User: How can a small helical binder grip a surface where nonpolar side chains lie among charged and polar groups that water already satisfies? The target is a bacterial dTTP/UTP pyrophosphatase.

Target sequence: MILASKSPRRKALLEELKWEFLVVEANIDEDRPAHLVKKEHAEYLSIKKAAAILIDSERDIVVAADTVVYLGESHLGKPENLPEARTMLNSLSGKRHEVITGVTMRTLRRTITFSCVTEVQFAILSKDDIETYIEEYNPYDKAGSYGIQELITPDGERIGPLKIDKVVGSYTNVMGLPINELQGEMKGFSIPK

Starting minibinder: MSERQRLLDEFFAAFDRAPGSIEELSDSITLWAEAFREANRTGSEEPLRRVIDDFKRKHGLPR

Backbone model:
Amino acid sequence: MILASKSPRRKALLEELKWEFLVVEANIDEDRPAHLVKKEHAEYLSIKKAAAILIDSERDIVVAADTVVYLGESHLGKPENLPEARTMLNSLSGKRHEVITGVTMRTLRRTITFSCVTEVQFAILSKDDIETYIEEYNPYDKAGSYGIQELITPDGERIGPLKIDKVVGSYTNVMGLPINELQGEMKGFSIPK
Amino acid sequence: MSERQRLLDEFFAAFDRAPGSIEELSDSITLWAEAFREANRTGSEEPLRRVIDDFKRKHGLPR
Repeated sequence: MILASKSPRRKALLEELKWEFLVVEANIDEDRPAHLVKKEHAEYLSIKKAAAILIDSERDIVVAADTVVYLGESHLGKPENLPEARTMLNSLSGKRHEVITGVTMRTLRRTITFSCVTEVQFAILSKDDIETYIEEYNPYDKAGSYGIQELITPDGERIGPLKIDKVVGSYTNVMGLPINELQGEMKGFSIPK
Repeated sequence: MSERQRLLDEFFAAFDRAPGSIEELSDSITLWAEAFREANRTGSEEPLRRVIDDFKRKHGLPR
């Protein structure tokens, strides 16, 4: 199995399944057709990442993933600097947003793509808590300017300065790889045809 | 650099210009995998070129 991602979070999540895999970076242009939004945005990029990995054995399985954050119709990428991170977190304050991961599994004979959506709702966030979070956690490598694993446990215990009121759906999906859903899809995918 | 990677990049450039769906993209990557195996057997990249050309023809894209 090949994980087409350099994300340490995705690597750690896949290791929880106790599968043997190699990490291969997929360097792709992340531009997309403008009509592919939300689920299709994430699915498109996951397909593009999977297709970029060269395989030549019938036993090769590529797993690729891409995670996007949407506030209504607005895509929230990774912040480039402190003002952008602040703006994103202020926009998420007191609101529900969607975290969407597209996942593609690919062999020489099959390609299967699915997506997973988790709804996350922040409490109203104070200016001081936003500044503390950005300074302490440096969220510049994270879509939406936050990492869920720094804020709340899977069981719902608050552990960080930004209060999350509600999580509806997969917690690991927000971390970047919906491992329960992937495990279910892989059972049907790995059966030889 | 691999000719096959250049051809894949060409396919995605064509897809990005078409009003295609994720289902069509997934189907095309499956066709790509079959063409990749044929190219290995024959030593020719023509099977991969054909996938690109057929997609462009289907959508009326320039060659």

Reply: It has to repay the cost of displacing that water. Here, two binder helices lie against the target's helix around Y44, I47 and A51, and reach toward its L108 loop and T111 strand. All structures and binding outcomes are computed, not measured.

User: The first step is F12Y/L25A/I29K. Originally F12 touches target Y44, K48 and A51, L25 touches Y44 and I47, and I29 touches I47, A51 and T111. What happens?

Reply: Predicted affinity decreases sharply, and no reliable binding arrangement emerges. Adding polarity and removing bulk probably disrupts a nonpolar patch, though no single change can be blamed.

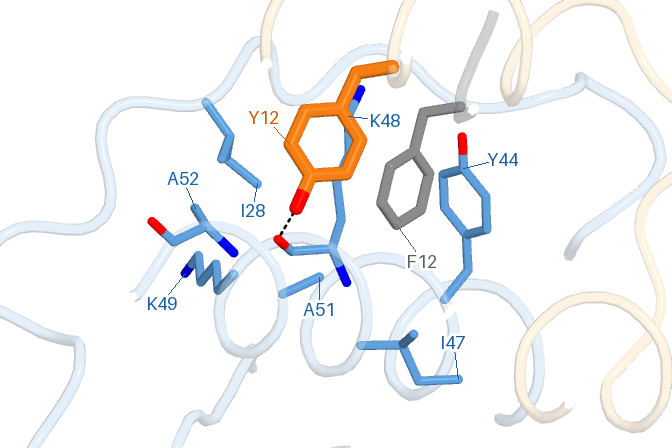
F12Y near target Y44, I47, K48 and A51, with the old side chain gray, the new one orange and target residues blue. In every panel, a dashed line is a polar contact in that particular model; the text counts only contacts that most of the models share.

User: What about E34Q in the starting design? E34 only grazes target L108.

Reply: This is computed to be strongly favorable, giving the best design so far. Q34 hydrogen-bonds to the L108 backbone, plausibly because an amide can donate a hydrogen where a carboxylate cannot. The binder also shifts, bringing its S26 into a hydrogen bond with target T113 and its F12 against target I47.

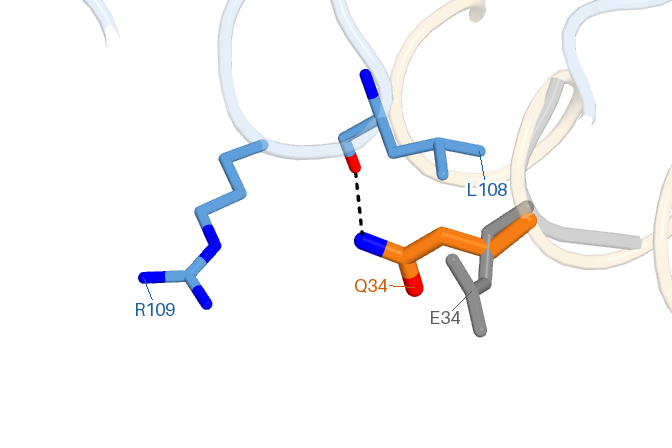
E34Q near target L108 and R109, with the old binder overlaid on the new pose.

User: Keeping E34Q, what does L25A do alone? L25 rests against target Y44 and I47.

Reply: It is predicted to be very damaging. Alanine reaches I47 but not Y44, probably leaving a gap in the nonpolar packing.

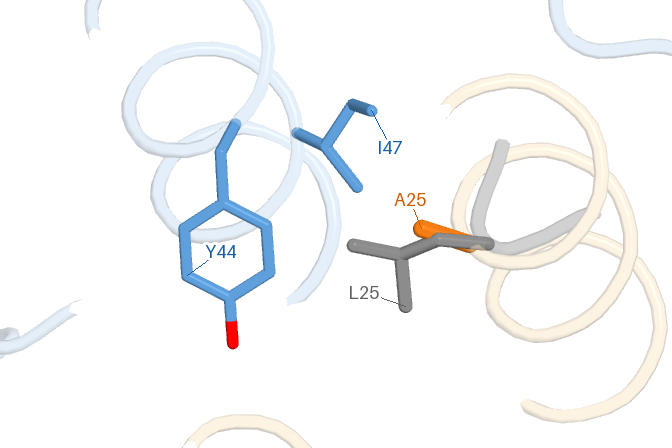
L25A beside target Y44 and I47.

User: And L25W/I29V/R41S? L25 covers that same pair, I29 meets target I47, A51, R106 and T111, and R41 forms a salt bridge with target D56.

Reply: Predicted affinity decreases steeply. W25 additionally reaches target P33 and L36, but V29 loses I47 and T111, and S41 has no lasting partner. The larger ring may displace its neighbors, although the three effects cannot be separated.

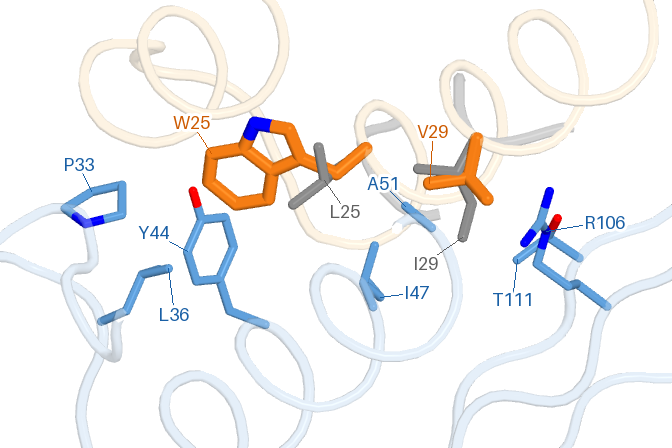
L25W and I29V among target P33, L36, Y44, I47, A51, R106 and T111.

User: What if the only change is R41E, at that bridge to target D56?

Reply: That is computed to be unfavorable. E41 makes no persistent contact, and binder W32 and F36 lose target A51 and I53, respectively. Reversing the charge probably replaces attraction to D56 with repulsion.

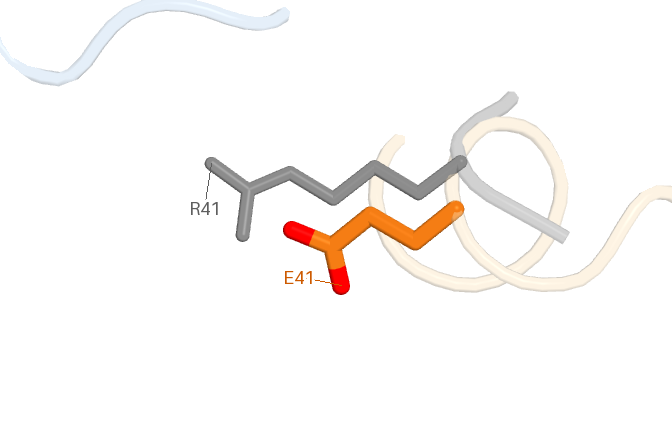
R41E with the old binder overlaid on the new pose and no target residue near enough to draw.

User: How does F12Y fare alone? In the best design so far, F12 sits against target Y44, I47, K48 and A51.

Reply: The added hydroxyl is predicted to be highly damaging. Y12 hydrogen-bonds to the A51 backbone and touches A52, but leaves Y44, I47 and K48. Satisfying the hydroxyl seems to cost the ring its seat, so a new hydrogen bond need not be a gain.

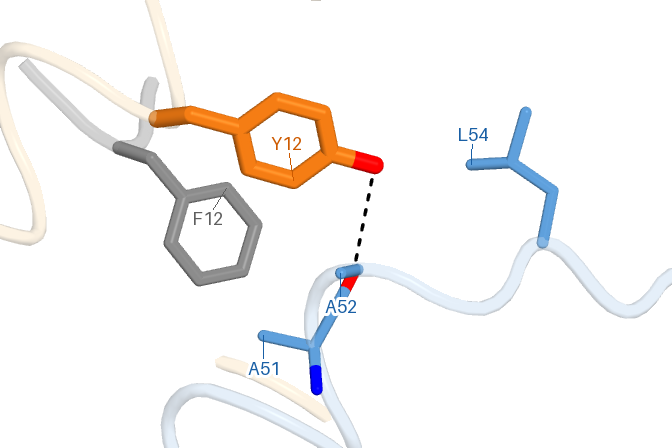
F12Y near target A51, A52 and L54, with the old binder overlaid on the new pose.

User: Next comes S26N. S26 touches target I47 and hydrogen-bonds to T113.

Reply: Predicted affinity decreases. N26 keeps both interactions and adds target T111, but binder F12 and I29 lose I47. The larger side chain may nudge the binder off that residue.

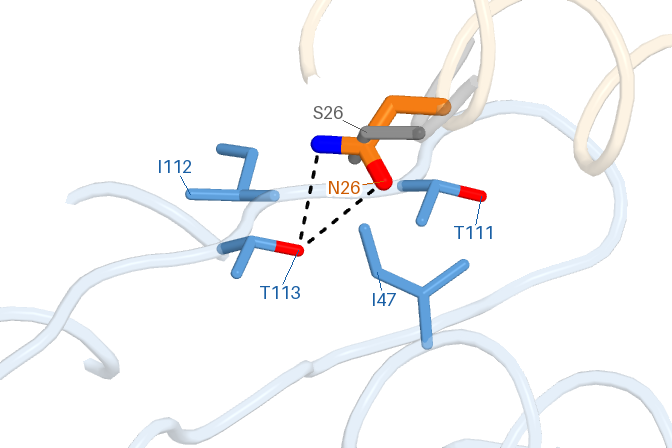
S26N beside target I47, T111 and T113.

User: What about F15I/I22Y/S26L? F15 touches target Y44, I22 touches L36, E40 and Y44, and S26 has its bond to T113.

Reply: The combination is computed to be strongly unfavorable, with no dependable placement of the binder. Leucine cannot supply serine's hydrogen bond, and tyrosine may crowd the interface, but the cause is unresolved.

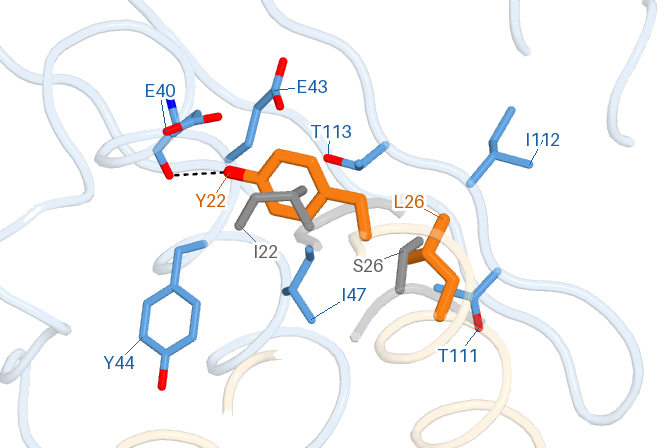
I22Y and S26L near target E40, Y44, I47 and T113.

User: And L8Q? L8 lies against target A51 and A52.

Reply: A large decrease in affinity is predicted. Q8 merely brushes target A52 and L54, while binder F12 loses Y44 and I47. Alanine methyl groups offer an amide no hydrogen bonds, which likely explains the poor match.

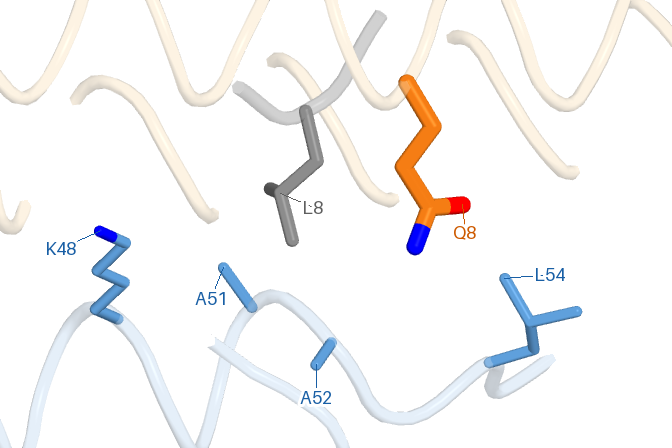
L8Q near target K48, A51, A52 and L54.

User: What does Q34M do, given that Q34 hydrogen-bonds to the backbone of target L108?

Reply: It is predicted to be damaging. Methionine only skims target L108 and R109. Like the original glutamate, it cannot donate a hydrogen bond, suggesting that the amide matters more than length.

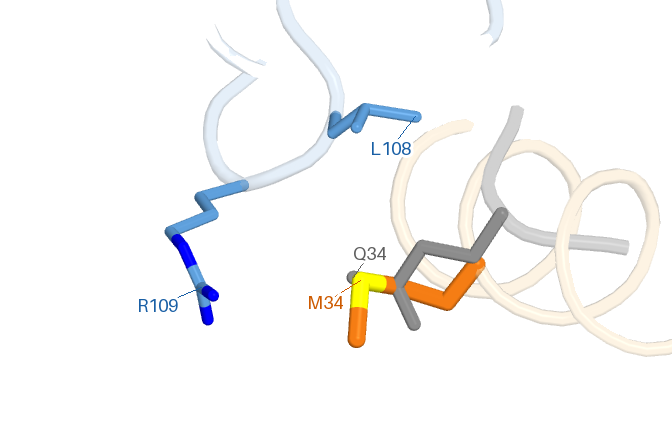
Q34M beside target L108 and R109.

User: How about T30R? T30 touches target R109 and hydrogen-bonds to both the side chain and backbone of T111.

Reply: Predicted affinity decreases greatly, and the complex has no trustworthy geometry. Arginine is probably too long to reproduce those close bonds, and it brings positive charge toward target R109 and R110.

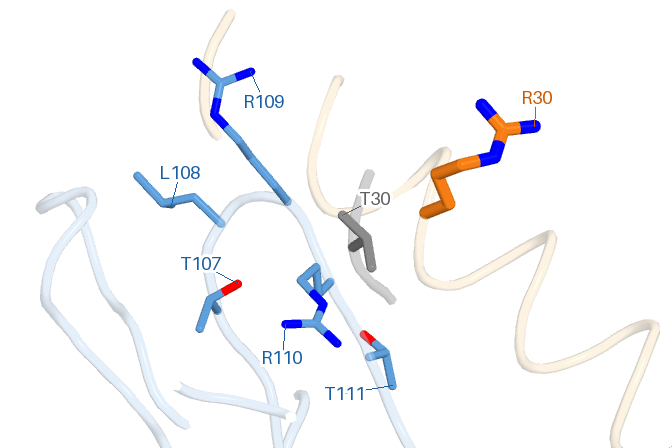
T30R near target R109, R110 and T111.

User: Consider L8M/I22R/F36Y. L8 meets target A51 and A52, I22 meets L36, E40 and Y44, and binder F36 meets target I53 and L54.

Reply: Together they are computed to be very unfavorable, again without a credible bound structure. Placing a charge and a hydroxyl against largely nonpolar partners could be costly, but none of these changes is isolated.

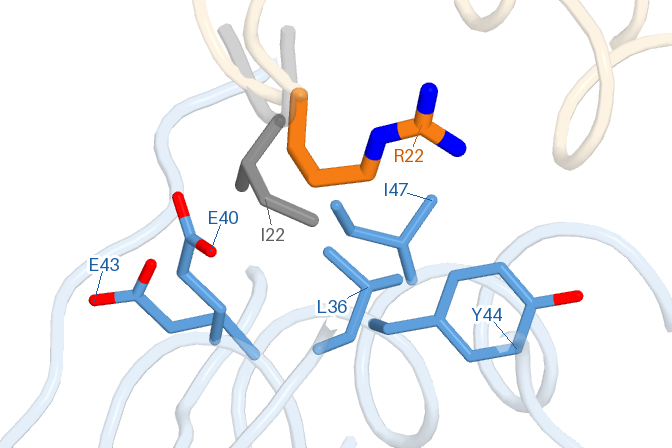
I22R near target L36, E40, E43 and Y44, with the variant overlaid on the earlier design's pose.

User: What about I29A? I29 contacts target I47, A51, R106 and T111, and its backbone hydrogen-bonds to R106.

Reply: Predicted affinity decreases. The backbone bond survives, but the side-chain packing disappears. Isoleucine's bulk apparently helps span the target's helix and neighboring strands.

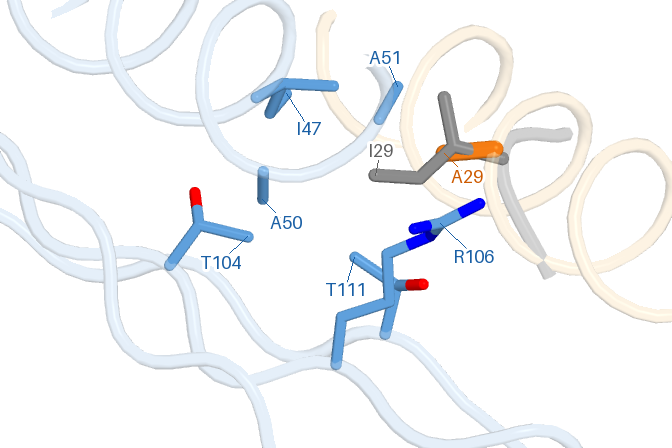
I29A among target I47, A51, R106 and T111.

User: And F15W/G20A/F36M? F15 touches target Y44, G20 has no stable partner, and F36 touches target I53 and L54.

Reply: This step is predicted to be advantageous and becomes the best design so far. W15 reaches target L36 as well as Y44, M36 lies against target A52 and L54, and A20 remains without a partner. Binder D9 gains a salt bridge with target K48, though it also nears target D29, and binder D16 loses its hydrogen bond to Y44. Broader aromatic coverage and a flexible methionine may help, but the credit belongs to the set.

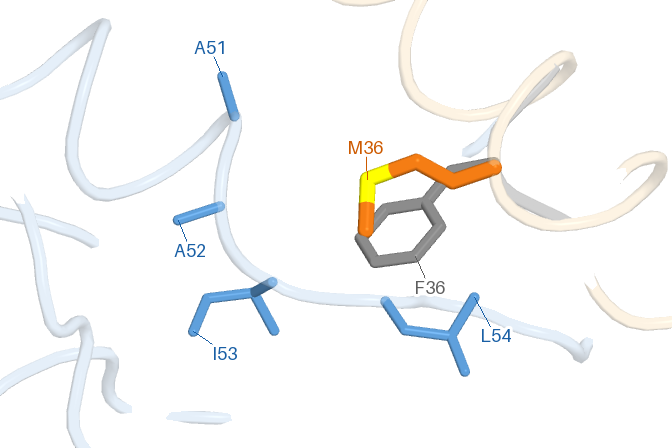
F36M beside target A51, A52, I53 and L54.

User: With those changes carried forward, what does S26N do? S26 still touches target I47 and bonds to T113.

Reply: It is computed to be unfavorable here too. N26 again keeps its partners and adds target T111, while this time binder L8 and D9 lose target K48. Both results suggest that extra bulk here disturbs contacts elsewhere.

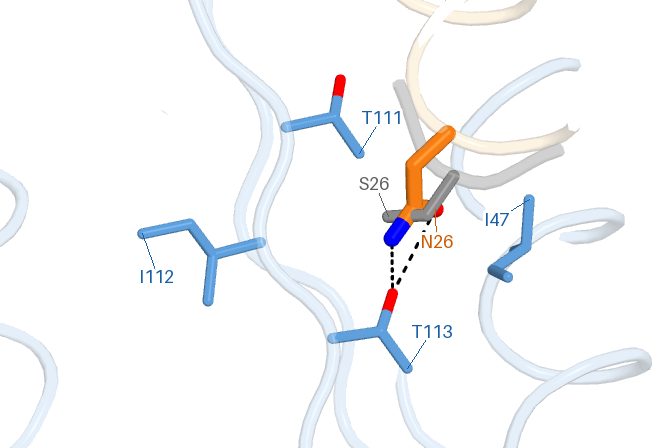
S26N in the updated binder, beside target I47, T111 and T113.

User: Which design is best overall, and what does this target want?

Reply: The best carries F15W/G20A/E34Q/F36M, with a confidently modelled interface and predicted affinity far above the start.

Final sequence: MSERQRLLDEFFAAWDRAPASIEELSDSITLWAQAMREANRTGSEEPLRRVIDDFKRKHGLPR

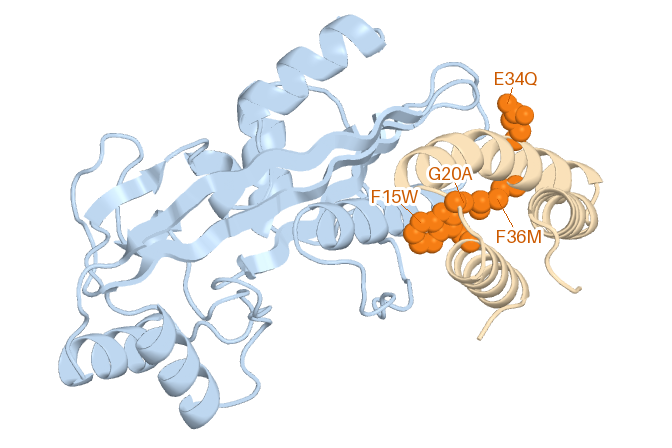
The whole final complex, with the target pale blue, the binder pale orange and side chains that differ from the start as orange spheres.

The predictions favor a nonpolar face over target Y44, I47, A51 and A52, built from binder L8, F12, L25 and I29, with I22 alongside. Tryptophan at binder position 15 and methionine at 36 suit the margins, though they are supported only as a set with A20.

Along the target's strand and loop, the predictions favor well-fitted polar groups: small S26 for target T113, T30 for T111, and the Q34 amide for the L108 backbone. Arginine is preferred to glutamate at binder position 41, although in the final model it is binder R37 that engages target D56 and E58.

They argue against shrinking L25 or I29, adding polarity at L8 or F12, enlarging S26 or T30, and removing the hydrogen-bond donor at position 34. An extra contact is expected to help only if the surrounding fit survives.